Target, a phosphohydrolase from a Lachnospiraceae bacterium: MATYLKTYSGLKLDPVHPEEKDICIRDIAHALSLVCRGNGQTTHFYSVGQHCLNCEREAFTRGYDKRIRLACLLHDAAEAYMSDLIRPIKVMMPEYSVMESRLLNVIFNKYGLSDLSEEEWKLVKEIDDVLLEVDLAELLKEPAPEHGYRCLKWPDISFRPFTEVEEAYIKKAEELGVLAE

Starting antibody Fv: VH: DVQLQESGPSLVKPSQTLSLTCSVTGDSISEDPWSWIRKFPGNRLEYMGYVGSEGKTHYNPSLKSRISITRDTSKNQYYLDLNSVTTEDTATYYCANGAHAYWGQGTLVTVSA VL: DIVLTQSPATLSVTPGNSVSLSCRASQSVFRQLHWYQQKSHESPRLLIKAAKKLESGIPSRFSGSGSGTDFTLSINSVETEDFGMYFCQQLLFRPDTFGGGTKLEIK

Structure prediction before any mutation:
């Protein structure tokens, strides 16, 4: 019985006991560009990869430094290996959240974010929540927020072919100091 | 280079509608929020509202019944209409992009009989 | 609405000295706090975004600090062109709100 995920680049990652040697940015970018948000219930395909690019762009517009921008780009990177489990189900599966956090910590360690402070994480979370308001209203047809949208830069929520998202994700990671290998 | 330019009347009578135009060059107004802000005598600044993607708007609740912000993306212009003005609406009116990094020069509008 | 309280309302300084201007928010705005300079008959000029990020083209004698509710704009060695009004703005909660301003004037 296989105890690993064979990745796009040919690496073998055990998602329960992940190691940095089995993680690379090309696999993350490729997989995230194909993982749908909202369990596919959005009006059109909108990937986790595209969402992460939008979070990074909002961080840049807000004037946050490269480490916060990279944290925004990578904040959902564990989903490249574990998929995007919807919250009503995830809250019933605490072991899933433990494994997800462990994997994300390994990814963050690999890319120099192991010392991200609690305050810095709150900045990333706040951006994610602001962009979630857009997703809910525009892609899941919930009412627009009465307080208005809080993003400073309108996210690109249009349909994009996954190869464009993958290329943009890799390019952005390289700009932020990640070596693509 | 993003540039914003306000235009419109400098004098408006009470109870009339104040109407201003913001002309934008160097960026498209089609997706991002674009704002109106005013500065009263005595140096108090007030955010009035924005228009953004698909013409979606948000207005300061203090102005909601009187304000309308619209746009024409083919001209790359957006507009302010403020209804039923009083002398308390006398201010310098600015347009600005959503991050407020770029501001127009401002236009003083006086409301008096 | 988030209230931003700036102090002092007026600050008199001799050129060459350093000053600090305060902005306090009625609740946390994290780092979503901008600082502007406005001279007579000019539009506001963005100096600092996100509490700490110096805008391009702004002299390095300007700096910002703080997060949450308490923010400071510092000017090291004030120059004659620095006199005017200074405003803080929060952009996290709608409606966006501004502080009442600090007038920096020559002593």
């Amino acid at each position: 019985m296989a105890t690993y995920l064979k990745t796009y680049s040919g690496l073998k990652l055990d998602p329960v006991h992940p190691e940095e040697k089995d993680i690379c940015i090309r696999d993350i970018a490729h997989a995230l560009s194909l993982v749908c948000r909202g369990n596919g219930q959005t009006t059109h395909f909108y990937s986790v990869g595209q969402h992460c690019l939008n979070c990074e762009r909002e961080a840049f517009t807000r004037g946050y430094d490269k480490r916060i921008r990279l944290a925004c780009l990578l904040h959902d990177a564990a989903e490249a290996y574990m998929s995007d489990l919807i919250r009503p189900i995830k809250v019933m599966m605490p072991e899933y959240s433990v494994m997800e956090s462990r994997l994300l910590n390994v990814i963050f360690n690999k890319y120099g974010l192991s010392d991200l402070s609690e305050e810095e994480w709150k900045l990333v979370k706040e951006i994610d929540d602001v962009l979630l308001e857009v997703d809910l209203a525009e892609l899941l047809k919930e009412p627009a927020p009465e307080h208005g949208y809080r993003c400073l830069k309108w996210p690109d929520i249009s349909f994009r072919p996954f190869t464009e998202v993958e290329e943009a994700y890799i390019k952005k990671a390289e700009e932020l100091g990640v070596l693509a290998e | 280079d993003v540039q914003l330019q306000e235009s419109g009347p400098s004098l408006v009578k009470p109870s009339q509608t104040l109407s201003l135009t913001c002309s934008v060059t160097g960026d498209s107004i089609s997706e991002d929020p674009w704002s109106w802000i005013r500065k009263f005598p005595g140096n108090r600044l007030e955010y009035m509202g924005y228009v953004g993607s698909e013409g979606k708007t948000h207005y300061n609740p203090s102005l909601k019944s009187r304000i309308s912000i619209t746009r024409d993306t083919s001209k790359n212009q957006y507009y302010l209409d403020l209804n039923s003005v009083t002398t308390e609406d006398t201010a310098t009116y600015y347009c600005a992009n959503g991050a407020h990094a770029y501001w127009g020069q401002g236009t003083l509008v006086t409301v008096s009989a | 609405d988030i209230v931003l309280t700036q102090s002092p309302a007026t600050l008199s300084v001799t050129p060459g000295n350093s000053v600090s201007l305060s902005c306090r928010a009625s609740q946390s705005v994290f780092r979503q706090l901008h600082w502007y300079q406005q001279k007579s008959h000019e539009s506001p000029r963005l100096l600092i975004k996100a509490a700490k990020k110096l805008e391009s083209g702004i002299p390095s004698r300007f700096s910002g600090s703080g997060s949450g509710t308490d923010f400071t704009l510092s000017i090291n060695s004030v120059e004659t062109e620095d006199f005017g009004m200074y405003f803080c703005q929060q952009l996290l909660f709608r409606p966006d709100t501004f502080g009442g301003g600090t007038k920096l004037e020559i002593k």

The site combines helix residues (Arg62, Leu123, Glu126, Glu138) with loops around Gly63 and from Glu146 to Trp154. Numbering is sequential along each chain; binder residues are marked VH or VL, and the rest are the target's. All structures and binding effects here come from a prediction model, not the bench.

## Mutant 1

If you make VH G98V+A99S, predicted binding drops sharply. Both original CDR-H3 residues only graze Leu152, and the mutant has no reliable pose, so the contacts offer no explanation.

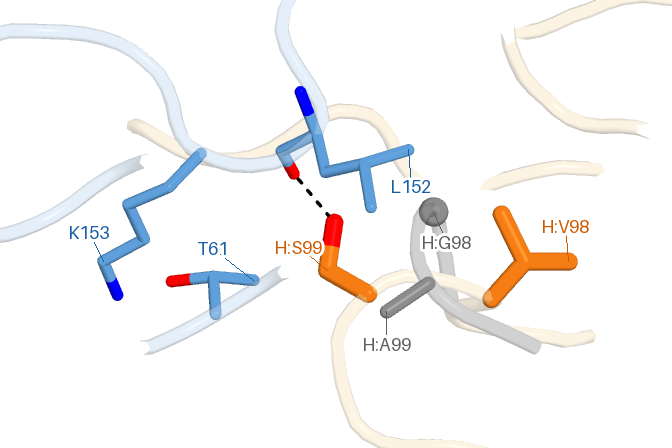
VH G98V+A99S near Leu152 and Lys153, with old side chains gray, new ones orange and target residues blue. Throughout, dashed lines are the polar contacts of just the one model drawn; the text counts only contacts that most of the models share.

## Mutant 2

With VH Y50I+K56D, modelled engagement wanes dramatically, leaving no convincing pose. In CDR-H2, VH Tyr50 hydrogen-bonds to the Tyr149 backbone and VH Lys56 pairs with Glu138. Isoleucine cannot make that hydrogen bond, and aspartate may repel Glu138.

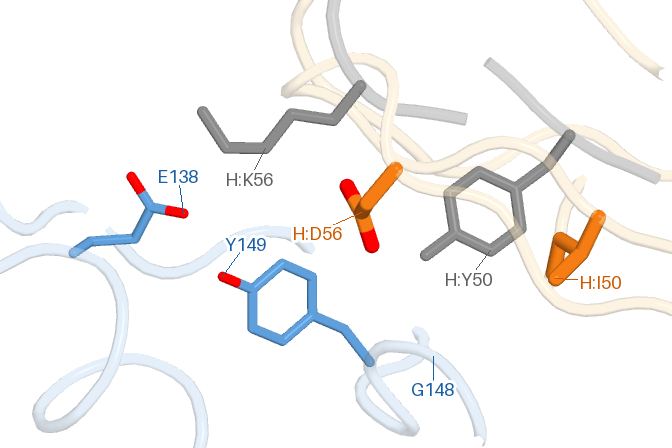
VH Y50I+K56D beside Glu138, Gly148 and Tyr149.

## Mutant 3

The predicted interface for VH E54T+K56R + VL F30L is far better than the incumbent's. VH Thr54 replaces a like-charge encounter with Glu138 by a hydrogen bond, a plausible gain. VH Arg56 keeps the salt bridge and adds contacts with the Ala137 backbone and Trp154. VL Leu30, in CDR-L1, rests on Leu123 and Glu126 as phenylalanine did. The pose also shifts, blurring the credit. All three carry forward.

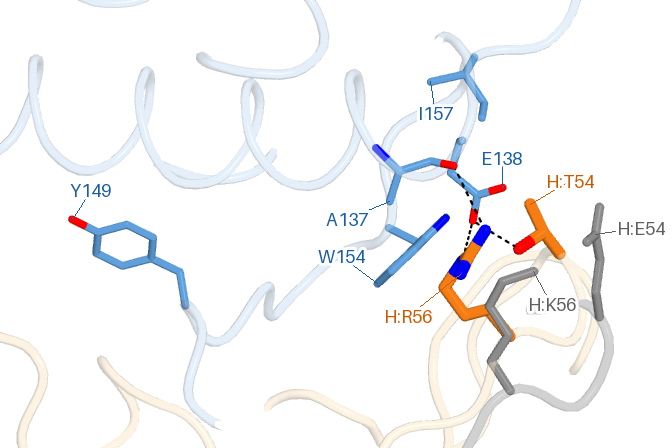
VH E54T+K56R with Ala137, Glu138, Trp154 and Ile157.

## Mutant 4

If I had to sum up the prediction for VL Q32N+R94N in a word, it'd be better. Glutamine hydrogen-bonds only to Tyr64, whereas the shorter VL Asn32 bonds to Arg62, Tyr64 and Glu126. That network may outweigh the CDR-L3 losses, where VL Asn94 keeps a backbone bond to Gly148 but gives up arginine's other contacts, including a Glu133 salt bridge. Both mutations stay.

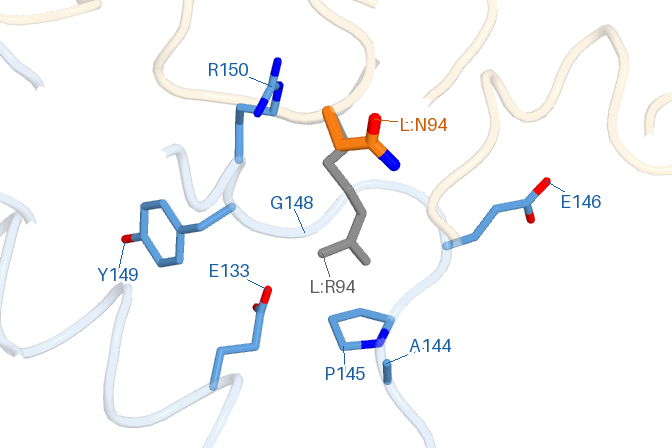
VL R94N with Glu133, Gly148, Tyr149 and Arg150.

## Mutant 5

As for VH Y50R + VL L91V, the binder is predicted to bind worse. VH Tyr50 lies against Arg150 and Trp154 and bonds to the Cys151 backbone; arginine trades this for a like charge near Arg150. VL Val91 preserves leucine's contacts with Arg62 and Leu152, so I suspect the repulsion.

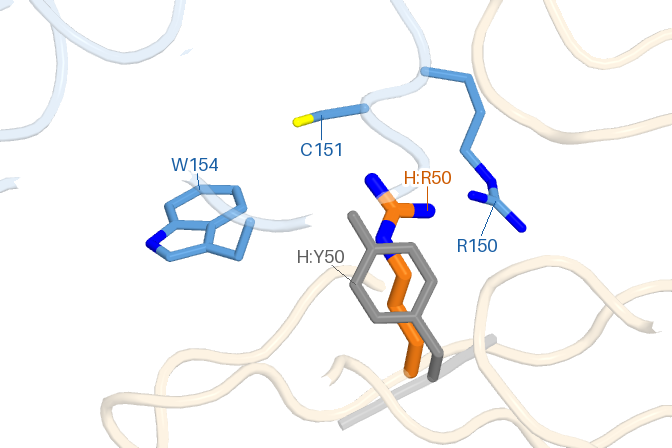
VH Y50R beside Arg150, Cys151 and Trp154.

## Mutant 6

For VH G52S + VL A50K, the computed call is strongly unfavorable. VH Ser52 turns a glancing Trp154 contact into packing. In CDR-L2, VL Lys50 keeps alanine's contacts with Gly63 and Tyr64 and adds a bond to the Gly63 backbone. However, VL Asn32 loses its Tyr64 bond, hinting that the long lysine disturbs this corner.

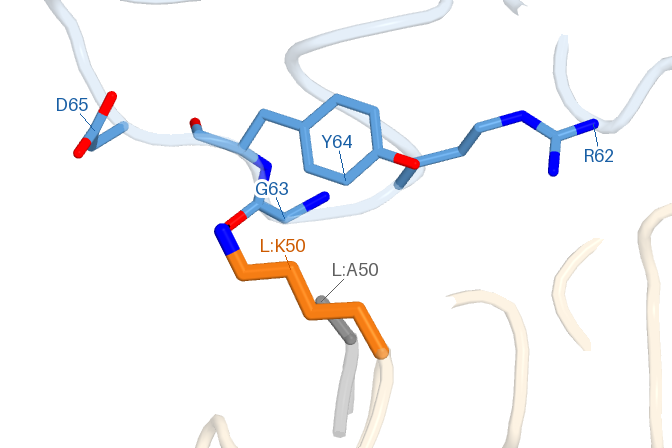
VL A50K with Arg62, Gly63, Tyr64 and Asp65.

## Mutant 7

Make VH H58F + VL N32S, and predicted binding stays about level. Neither side chain at VH 58 makes steady contact. VL Ser32 drops the Tyr64 bond but holds Arg62 and Glu126, suggesting that those two suffice. The incumbent stays.

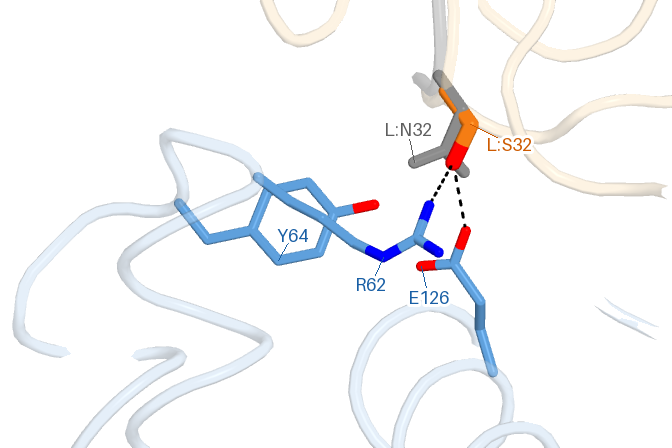
VL N32S with Arg62, Tyr64 and Glu126.

## Mutant 8

With VH Y50V + VL L30W+N32E, computed engagement falls steeply. VH Val50 loses tyrosine's contacts, and VL Trp30 keeps Lys122 but leaves Leu123 and Glu126. VL Glu32 gains a salt bridge with Arg62 yet sits close to Glu126, probably an awkward spot for an acid. Any of the three could contribute.

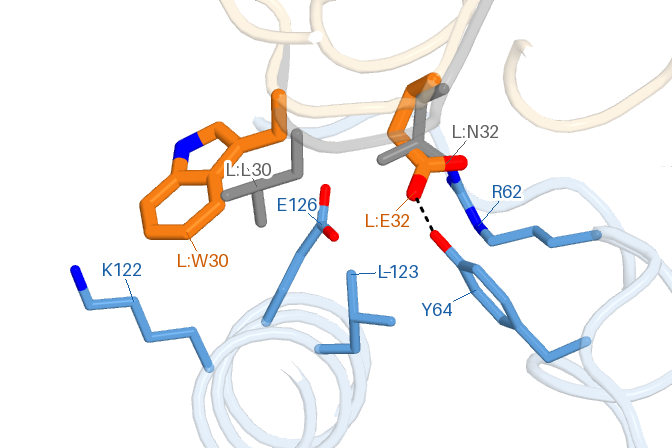
VL L30W+N32E among Arg62, Tyr64, Lys122, Leu123 and Glu126.

## Mutant 9

The modelled interface for VH Y50T+R56T+G98L roughly equals the incumbent's, which stays. VH Thr50 and VH Leu98 merely brush Arg150, while VH Thr56 swaps the Glu138 salt bridge for a hydrogen bond and still touches Trp154. In this combination, then, the tyrosine, arginine and glycine are all replaceable.

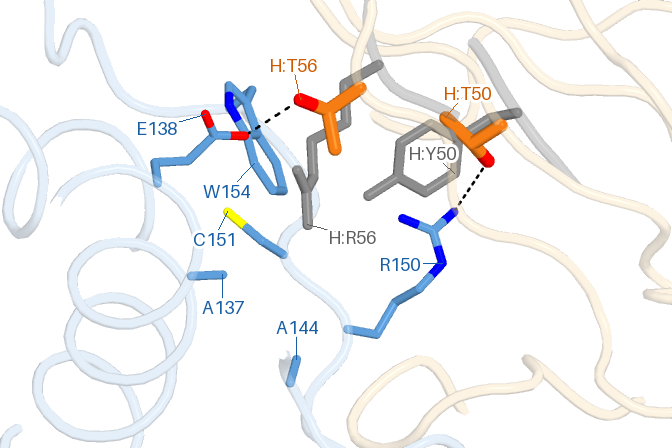
VH Y50T+R56T with Glu138, Arg150 and Trp154.

## Mutant 10

My summary of the prediction for VL R31H+P95G is much worse, with no trustworthy pose. In the incumbent, VL Arg31 pairs with Glu119 and leans on Leu123, while VL Pro95 hardly meets His147. Shorter, mostly neutral histidine may miss the salt bridge, and glycine may loosen CDR-L3.

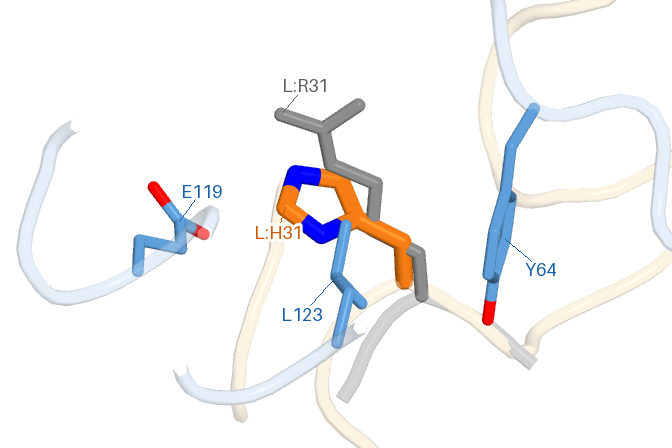
VL R31H near Tyr64, Glu119 and Leu123.

## Mutant 11

As for VH D32S + VL R31N+L92W, expected binding ends up far worse, and no dependable pose emerges. The mutations remove the charges that pair VH Asp32 with Lys153 and VL Arg31 with Glu119. They also add bulk where VL Leu92 fits against Glu126 and Tyr149. These effects cannot be separated.

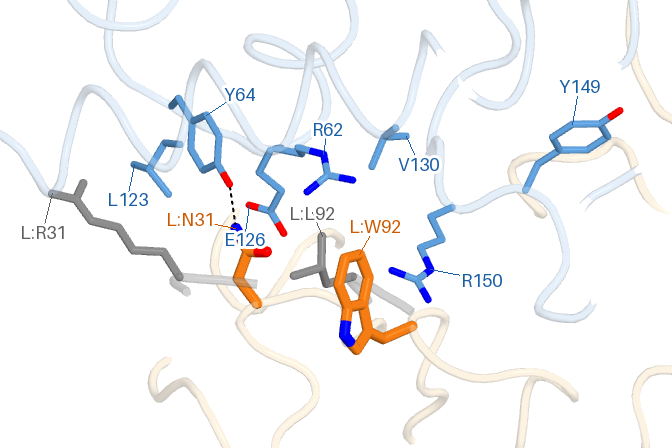
VL R31N+L92W with Tyr64, Leu123, Glu126 and Tyr149.

## Mutant 12

For VH D32E + VL L30F+F93Y, the predicted verdict is very unfavorable. In CDR-H1, VH Glu32 loses aspartate's Lys153 salt bridge despite keeping the charge, so length may matter. VL Phe30 now only skims Leu123 and Glu126, while VL Tyr93 retains phenylalanine's Tyr149 contact.

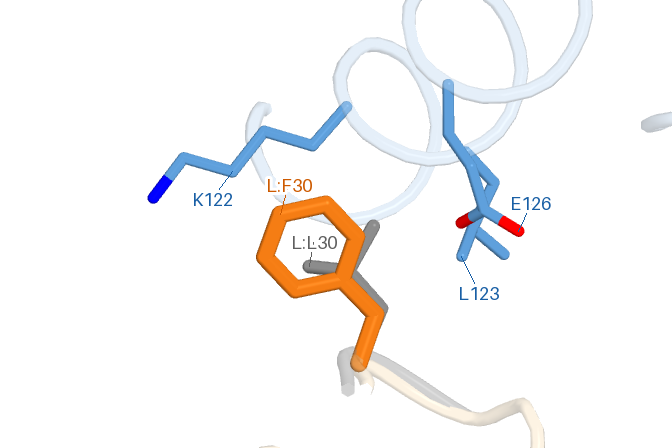
VL L30F beside Lys122, Leu123 and Glu126.

## Mutant 13

If you make VH G52S + VL K53T, predicted binding goes up. VH Ser52 again settles against Trp154, and neighboring VH Thr54 gains hydrogen bonds to Glu138 and Trp154. VL Thr53 bonds to the Gly63 backbone, where lysine simply rested. Both carry forward. Since mutant 6 shares the serine, VL A50K looks like the liability there.

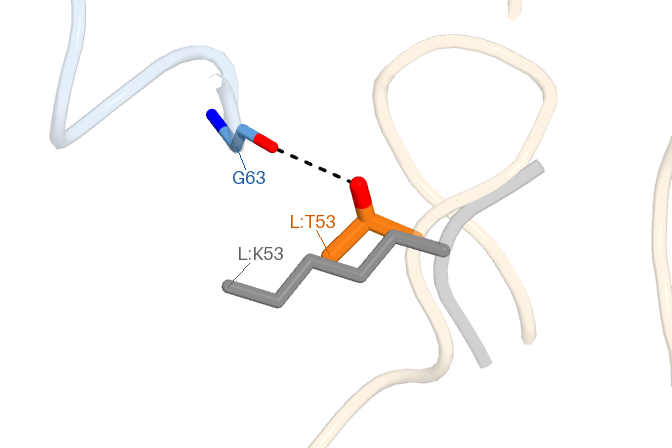
VL K53T next to Gly63.

## Mutant 14

With VL N32Y+D96S, modelled engagement weakens greatly. VL Tyr32 keeps the Arg62 bond and reaches Leu152, but loses asparagine's bonds to Tyr64 and Glu126. In CDR-L3, VL Ser96 forfeits aspartate's salt bridge with Arg150. Either polar loss could be costly.

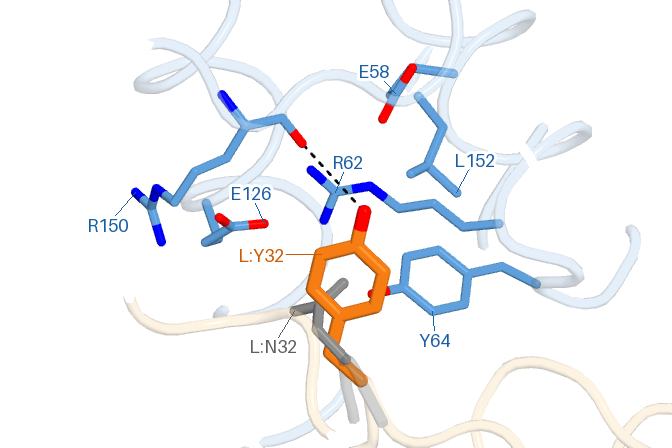
VL N32Y among Arg62, Tyr64, Glu126 and Leu152.

## Mutant 15

The computed interface for VH P33N+T54S about matches the incumbent's. VH Asn33 exchanges proline's packing on Leu152 and Lys153 for bonds to the Cys151 and Leu152 backbone. VH Ser54 keeps its Trp154 bond but lets go of Glu138. Gains and losses may cancel, and neither mutation is kept.

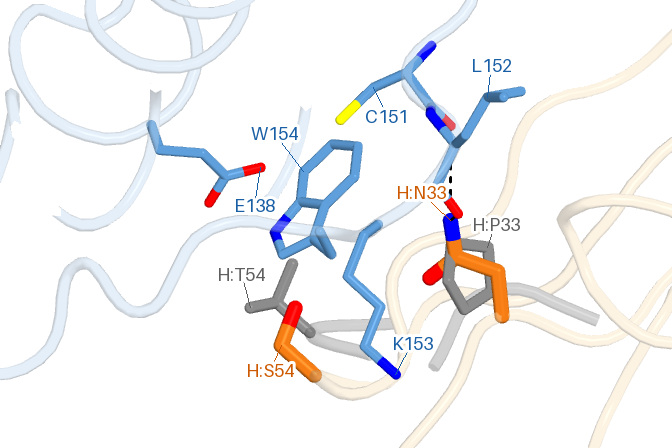
VH P33N+T54S with Glu138, Cys151, Leu152 and Trp154.

## Mutant 16

In a word, the prediction for VL L92I+F93I is neutral. VL Ile92 loses leucine's packing on Glu126 and Tyr149 but keeps the backbone bond to Arg150. VL Ile93 still touches Tyr149 and adds His147, so a ring seems optional there. The incumbent stays.

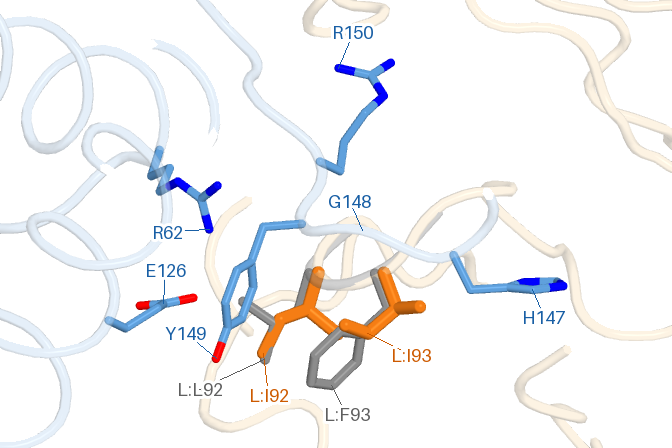
VL L92I+F93I near Glu126, His147, Tyr149 and Arg150.

## What the target wants

The best design is mutant 13, carrying VH G52S+E54T+K56R and VL F30L+Q32N+K53T+R94N, with predicted binding far better than the start's.

Its sequence: VH: DVQLQESGPSLVKPSQTLSLTCSVTGDSISEDPWSWIRKFPGNRLEYMGYVSSTGRTHYNPSLKSRISITRDTSKNQYYLDLNSVTTEDTATYYCANGAHAYWGQGTLVTVSA VL: DIVLTQSPATLSVTPGNSVSLSCRASQSVLRNLHWYQQKSHESPRLLIKAAKTLESGIPSRFSGSGSGTDFTLSINSVETEDFGMYFCQQLLFNPDTFGGGTKLEIK

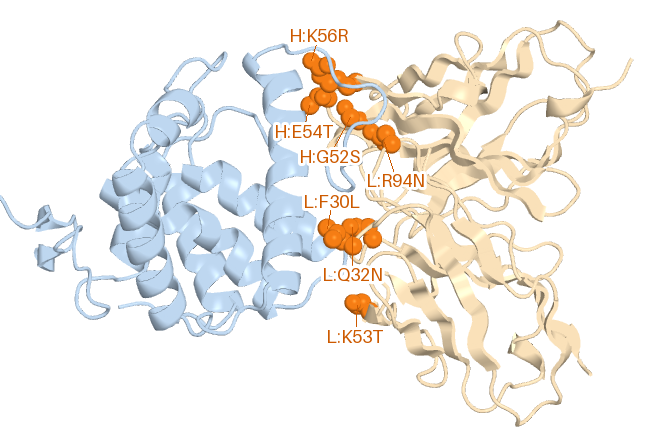
The final complex, with the target pale blue, the binder pale orange and side chains that differ from the start as orange spheres.

Around Glu138 and Trp154, the predictions favor small hydroxyl side chains at VH 52 and 54, and a hydrogen-bond donor such as arginine or threonine at VH 56. Between Arg62 and Glu126, they favor a compact, neutral, polar VL 32, either asparagine or serine. Nearby, they favor leucine at VL 30 against Leu123, alanine at VL 50 and threonine at VL 53 to meet the Gly63 backbone.

Along the loop, VL Leu92 and VL Asn94 make backbone bonds, while VH Asp32 and VL Asp96 pair with Lys153 and Arg150. Keep those aspartates and VL Arg31, as every mutant replacing one fares much worse in the model. VH Tyr50 covers Arg150 and Trp154, though threonine is tolerated in one combination.

The predictions discourage acids facing Glu138 or Glu126, a positive charge beside Arg150, aromatic rings at VL 30 or 32, and lysine at VL 50. Every mutant combines mutations, so these preferences for single positions remain inferences.